The target is the regulatory protein RecX from Candidatus Levybacteria, possibly a single domain of it.

Target sequence: MESFEKNYNRALRFLSFRLRSEKEIRNYFQKHKVELSVAEKIIEKLKKYRFLNDEDFAKLWIESRLKHKLRSISLIRRELLLKGIDKEIIDVQISNFQFSISNELENAQKLIRKRIERYKDLPRQEIYQKLGRFLASKGFNWDTIKKSIDEVLEEKV

Starting binder sequence: MERVKKAMRSAGAPMSTVFRVLLFLYQEKFEKAIKEGDEEELERVEDELIKRFKEAKEYSKKNFL

Predicted starting complex, target first:
């Protein structure tokens, strides 16, 4: 009883800072050496109140990374896997945003357009190097990087 | 209570869940202060809740959003 209540309140405090995945809560309990049977009961209760929900976590993570940070799907998928989100949940949630290859290219182009004026006086080769490193840090693959830079630079012609 | 209601209305999607967790954590303190008519304690609990929610918003910007 007291072990349950004490660790339940600890878990609630952990969740009071930000959304957490189920894996994050399980790692938290392992770090604090909470007995497995107690941890499972707490997790069941957290899910009942919807304080813990990996579908909600994935949806909000994807929305933030696609809409606000303009990250690639490849990077987002890897991040969610590292958070312990089930692959089936990731696949469903990504499909719900109706994301396509053209949307990925559009996001890369948006990032380029925000940054390209910084480099307008540089040689074209240097522009490719700087934008390429920038887009790679956001998780875009080479084909998308090259195509998105080529298309934005051709628009200025 | 108006400050708590204002904070709740301004919460975004991930922060609304965080706010619900905070309300749950402070539920007994709110209920006790109201039952006993302890307006000083009610204001103190309100201030603490708002402070913790503000801290959570900054933490979430760095670690989730």

All structures and outcomes here come from computation, and none has been measured in an experiment.

## Round 1: V18D, F24Y, A56L and F64H

The starting binder is our first parent. Its V18 touches target S16 and R18, F24 meets target Y8, L12 and F51, and A56 rests on target F17. Binder F64 nestles among target L19, F57, L60 and W61, with a backbone hydrogen bond to R65. With all four substitutions, would binding get stronger?

No, it is predicted to weaken sharply, and no reliable complex emerges. Burying a charge at 18 or making 64 more polar could be responsible, but the effects cannot be separated.

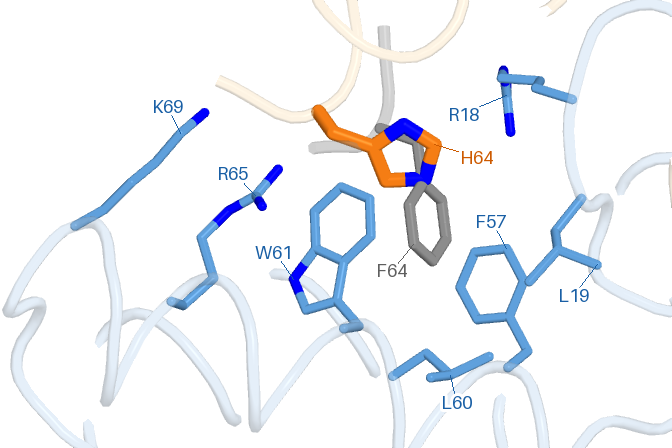
F64H laid onto the parent's pose, with the old side chain gray, the new one orange, and target residues including L19, F57, L60 and W61 blue. Throughout, dashed lines are the polar contacts of just the one model drawn; the text goes by what most predictions agree on, which may be fewer bonds.

## Round 2: L65F

The binder's terminal L65 makes a backbone hydrogen bond to target K69. Does phenylalanine here leave the target bound more firmly?

No, far less firmly in the prediction, with no convincing placement of the binder. The parent's backbone contact does not explain why this side chain matters so much.

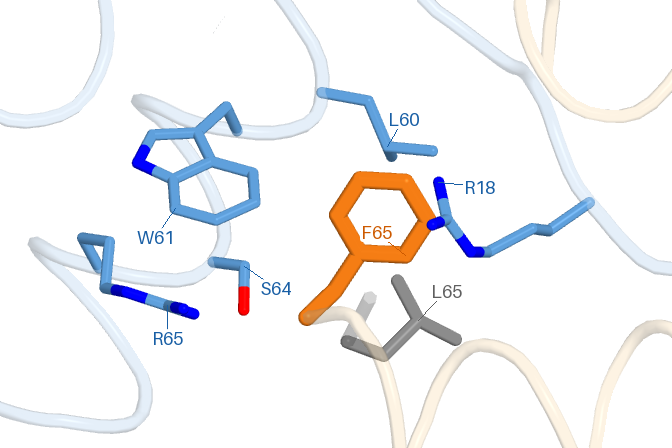
L65F beside target L60, W61, S64 and R65.

## Round 3: R20Q, F24Q, Y59F and L65M

Binder R20 hydrogen-bonds to the backbone of target Y49 and, like binder F24, leans on target F51. Binder Y59 covers target F17 and R18, while L65 bonds to target K69. Is binding preserved when all four change?

No, predicted binding is reduced. Q24 gains a hydrogen bond to target Y8, but Q20 loses the Y49 bond and only grazes F51. F59 lets go of target F17, and M65 trades its bond for packing on target L19 and L60. Binder S60 also loses its bond to target F17, and F64 its contact with target L19. These losses probably outweigh the gains.

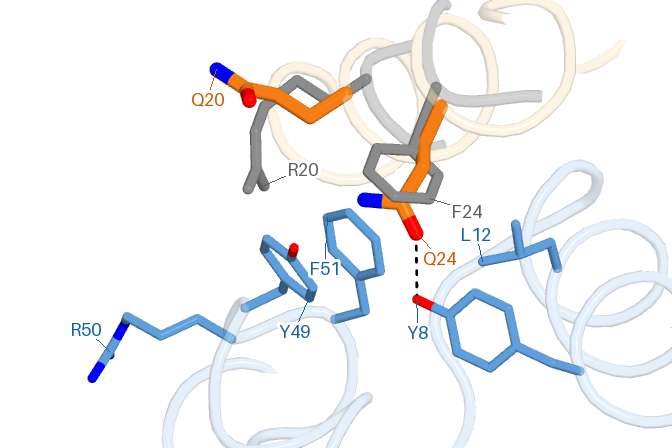
F24Q and R20Q with target Y8, L12, Y49, R50 and F51.

## Round 4: R20E, R52M, F64L and L65N

Binder R52, on helix 3, hydrogen-bonds to target S16 but sits near the like-charged target R13. Binder R20, F64 and L65 bond to target Y49, R65 and K69, respectively. Would replacing all four strengthen binding?

No, modelled binding falls steeply, leaving no dependable pose. Any relief from charge repulsion may be swamped by losing the arginines' hydrogen bonds and the ring at 64.

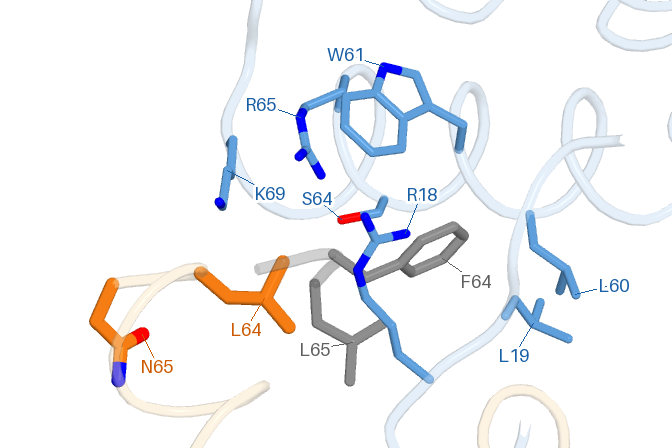
F64L and L65N overlaid on the parent's pose, near target L19, L60, W61 and K69.

## Round 5: V4F

Binder V4 lies in helix 1 and makes no lasting contact with the target. Does a phenylalanine here give a firmer hold?

No, the predicted hold is much weaker, and the binder's position becomes uncertain. Interface contacts offer no explanation, though the larger ring might disturb the binder's own fold.

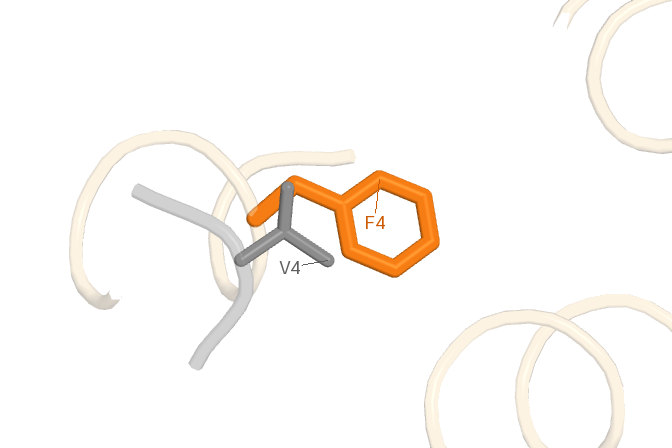
V4F on the parent's pose, with no target residue near enough to draw.

## Round 6: F64M

Binder F64, at the end of helix 3, sits against target L19, F57, L60 and W61. Is binding preserved with methionine?

No, it is predicted to drop greatly, with no trustworthy complex. Methionine is also hydrophobic, so this patch seems to need more, perhaps the shape of a flat, rigid ring.

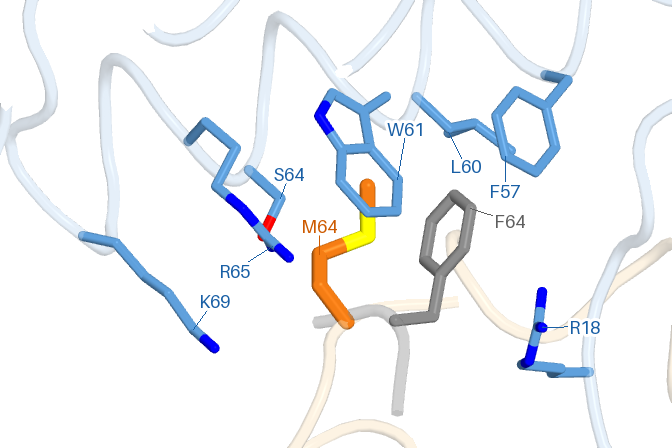
F64M with target F57, L60, W61 and R65.

## Round 7: V21W

Binder V21, on helix 2, fits among target L12, L15, S16 and F51. If the binder carried tryptophan here, would binding get stronger?

No, computed binding is far weaker, and no clear docking position remains. The space that holds a valine is probably too tight for an indole ring.

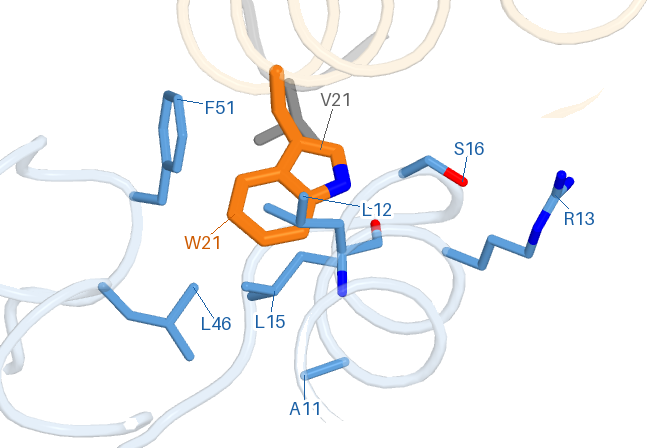
V21W on the parent's pose, among target L12, L15, S16 and F51.

## Round 8: P14Y, T17I, F24I and F64Y

Binder P14 touches target L19 and L60, and T17 also meets L19. Binder F24 lies against target Y8, L12 and F51, and F64 against the patch around target W61. Do these substitutions hold the target more firmly?

No, the expected grip is much looser, without a credible pose. Crowding near target L19 is plausible, since three of the changes add bulk there, but none is tested alone.

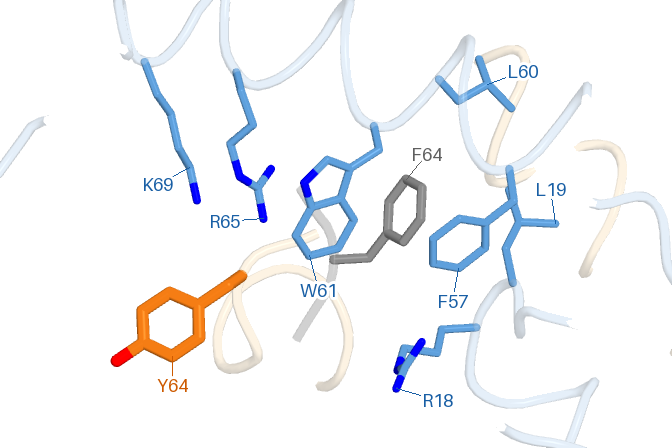
F64Y overlaid on the parent's pose, with target L19, F57, L60 and W61.

## Round 9: F64W

This substitution enlarges the binder ring that contacts target L19, F57, L60 and W61. Is binding preserved?

No, the prediction shows it reduced. W64 keeps target F57, L60 and W61 and the backbone bond to R65, but touches R18 instead of L19. An aromatic ring appears to suit the patch better than methionine, although the larger one seems to fit less well than phenylalanine.

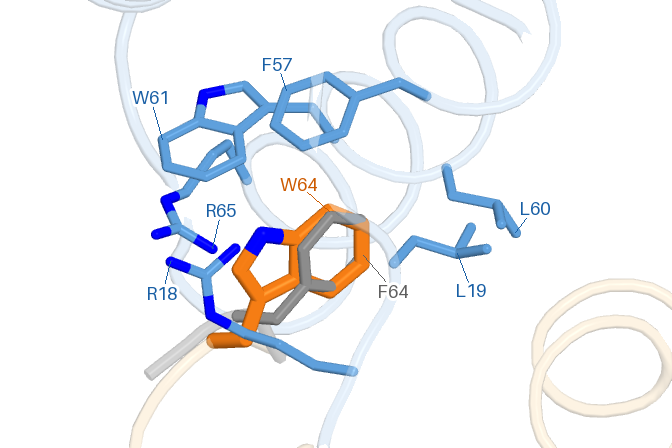
F64W with target R18, L19, F57, L60 and W61.

## Round 10: Y59H

Binder Y59, on helix 3, lies across target F17 and R18. Would histidine make binding stronger?

No, predicted binding weakens drastically, and the binder cannot be placed with confidence. The smaller, more polar ring may cover those target side chains poorly.

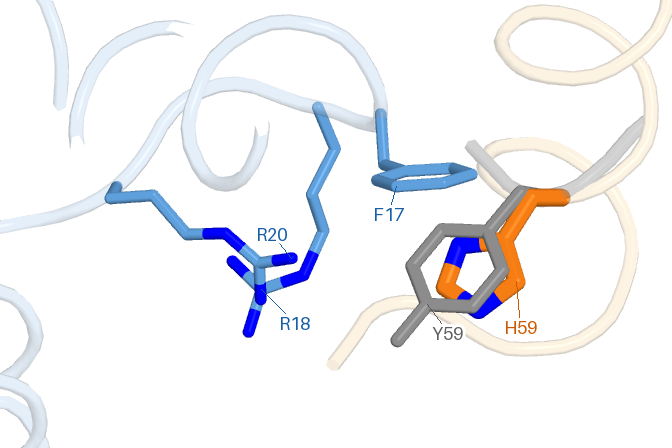
Y59H on the parent's pose, beside target F17, R18 and R20.

## Round 11: P14A

Binder P14 sits early in helix 2, against target L19 and L60. Does alanine leave the target bound more firmly?

Yes, more firmly according to the prediction, and this variant becomes the parent. A14 touches only L19, and binder R52 no longer sits close to target R13. Removing proline may let the helix settle differently and ease that repulsion.

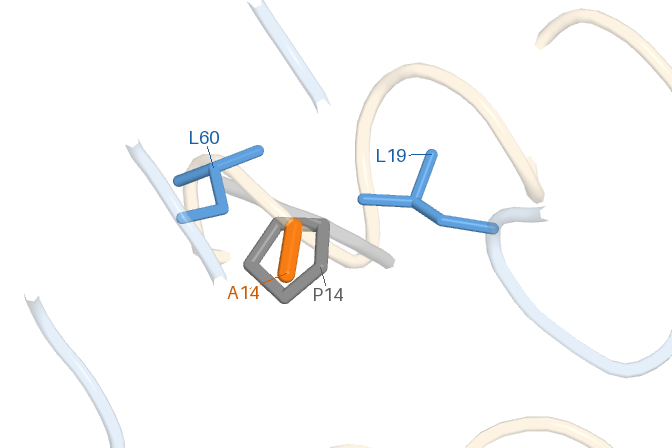
P14A with target L19 and L60.

## Round 12: R20E, L25I, S60G and F64V

Binder R20 and S60 hydrogen-bond to the target backbone at Y49 and F17, respectively. Binder L25 touches target L12 and R13, and F64 occupies the patch around target W61. Does binding survive these substitutions?

No, it is heavily reduced in the model, which finds no reliable pose. Glycine removes a bonding hydroxyl and valine removes the ring at 64, both plausible contributors alongside the charge reversal at 20.

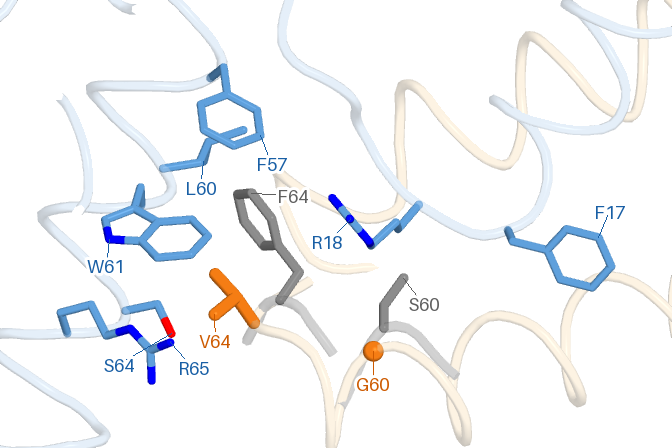
F64V and S60G with target F17, F57, L60 and W61.

## Round 13: F24E, F30I, N63H and L65F

In this parent, F24 contacts target Y8, L12, Y49 and F51, while F30 has no stable target contact. Binder N63 brushes target R18, and L65 bonds to target K69. Would these four substitutions strengthen binding?

Yes, binding is predicted to strengthen, and all four pass into the new parent. E24 hydrogen-bonds to target Y8 while still packing against Y8, L12 and F51. F65 makes backbone bonds to target S64, R65 and K69, and binder R20 gains one to the backbone of target R50. I30 and H63 add no contacts.

The added hydrogen bonds may explain the gain, but no single substitution can claim it. L65F alone does badly in round 2, so its effect seems to depend on the surrounding sequence.

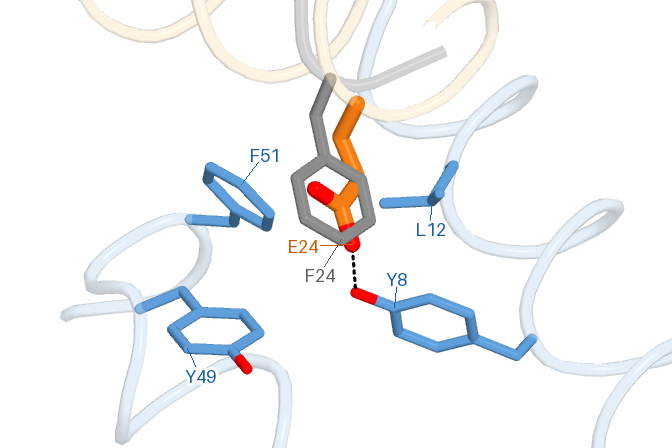
F24E with target Y8, L12, Y49 and F51.

## Round 14: S16E, V18P, V21A and F65L

The binder's S16 has no steady partner on the target. Its V18 touches target S16 and R18, V21 meets target L12, L15, S16 and F51, and F65 bonds to target S64, R65 and K69. Is the target held more firmly after these changes?

No, about as firmly in the prediction, so the parent stays. P18 and A21 keep the same partners, E16 gains none, and L65 bonds only to K69. Binder A13 and A14 lose contact with target L60 and L19, respectively, and E24 loses its bond to target Y8. The contacts do not explain why these losses cost so little.

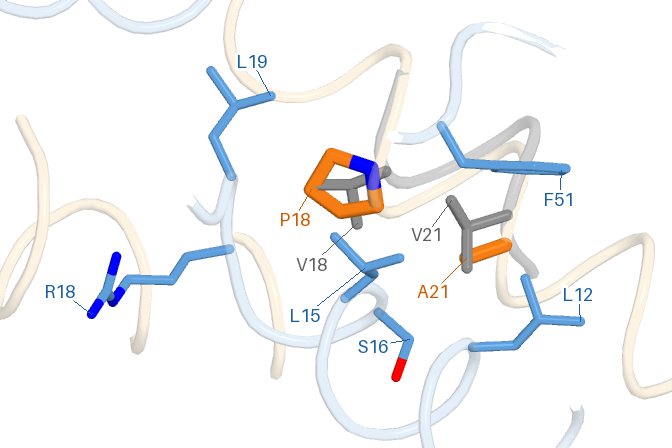
V21A and V18P with target L12, L15, S16, R18 and F51.

## Round 15: L22V, L25Q, A56V and S60A

Binder L22 rests on target S16, and L25 on target N9, L12 and R13. Binder A56 touches target F17, whose backbone bonds to binder S60. Is binding preserved in this variant?

No, computed binding is far lower, with no well-defined complex. Losing the hydroxyl at 60 and the leucines' packing could both contribute.

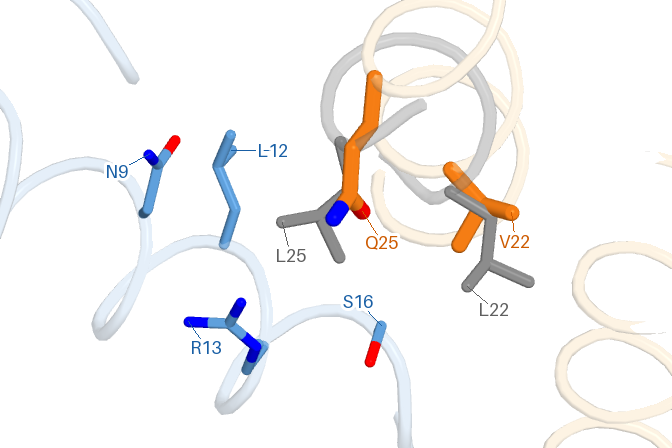
L25Q and L22V on the parent's pose, near target N9, L12, R13 and S16.

## Round 16: Q27R

Binder Q27 is on helix 2 but makes no persistent target contact. Would arginine strengthen binding?

No, predicted binding stays about the same, and the parent is kept. R27 does not engage the target either, which probably explains the small effect.

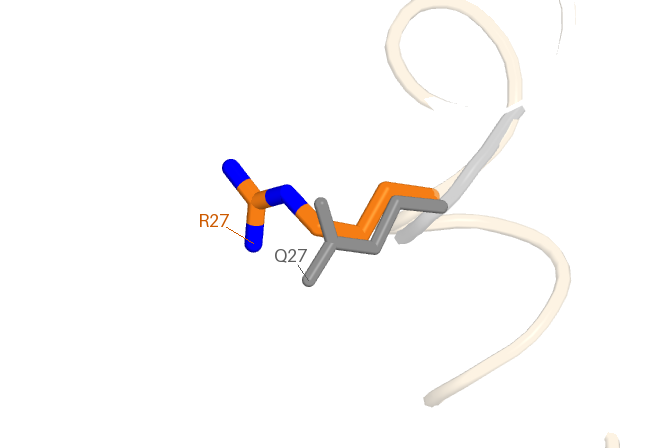
Q27R, with no target residue close enough to show.

## Round 17: V18Y, E28R, H63W and F64W

Binder V18 contacts target S16 and R18, and E28 sits near the like-charged target E5. Binder H63 skims target R18, while F64 fills the patch around target W61. Do these substitutions give a firmer hold?

No, the modelled hold is far weaker, with no convincing pose. E28R could in principle relieve repulsion, but three larger rings may crowd target R18. F64W is also unfavorable by itself in round 9.

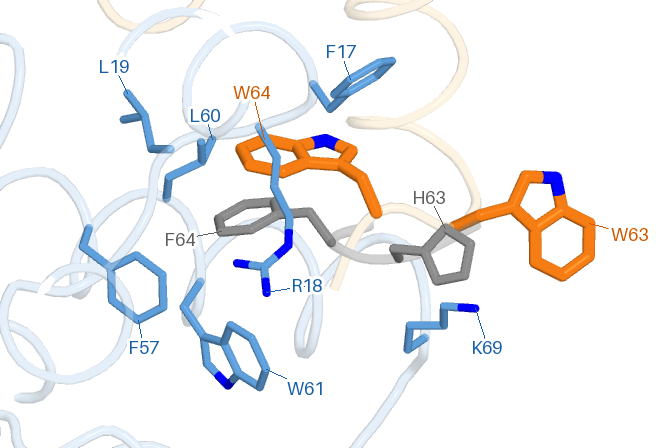
F64W and H63W with target R18, L19, F57, L60 and W61.

## What this target wants

The best design comes from round 13. It carries P14A, F24E, F30I, N63H and L65F, and is predicted to bind far better than the start, with a confidently modelled interface.

Final binder sequence: MERVKKAMRSAGAAMSTVFRVLLELYQEKIEKAIKEGDEEELERVEDELIKRFKEAKEYSKKHFF

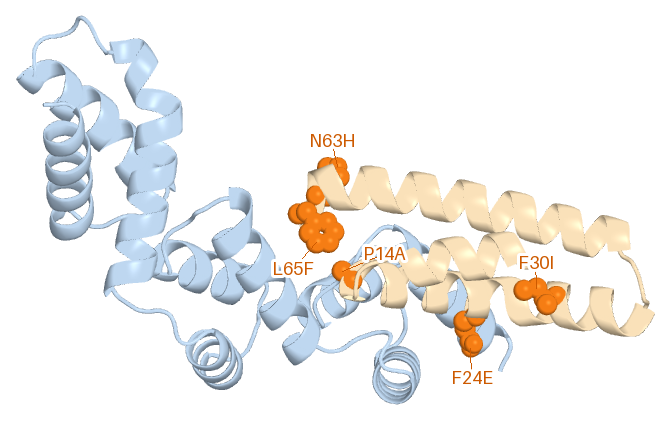
The whole final complex, with the target pale blue, the binder pale orange and side chains that differ from the start as orange spheres.

On binder helix 2, the predictions favor compact nonpolar side chains: alanine at 14 against target L19, valine at 18 against target S16 and R18, and valine at 21 among target L12, L15 and F51. Proline at 18 and alanine at 21 are tolerated in one combination. The best design keeps leucines at 22 and 25, arginine at 20 to reach the backbone of target Y49 and R50, and glutamate at 24 to bond with target Y8, though these positions are only ever changed in groups.

On helix 3, the predictions favor phenylalanine at 64 against target L19, F57, L60 and W61, and tyrosine at 59 over target F17 and R18. Binder R52, S60 and the terminal backbone add hydrogen bonds around these rings. The changes to avoid are replacing F64, putting histidine at 59, and forcing a bulky ring into position 21 or even position 4, which lies outside the interface.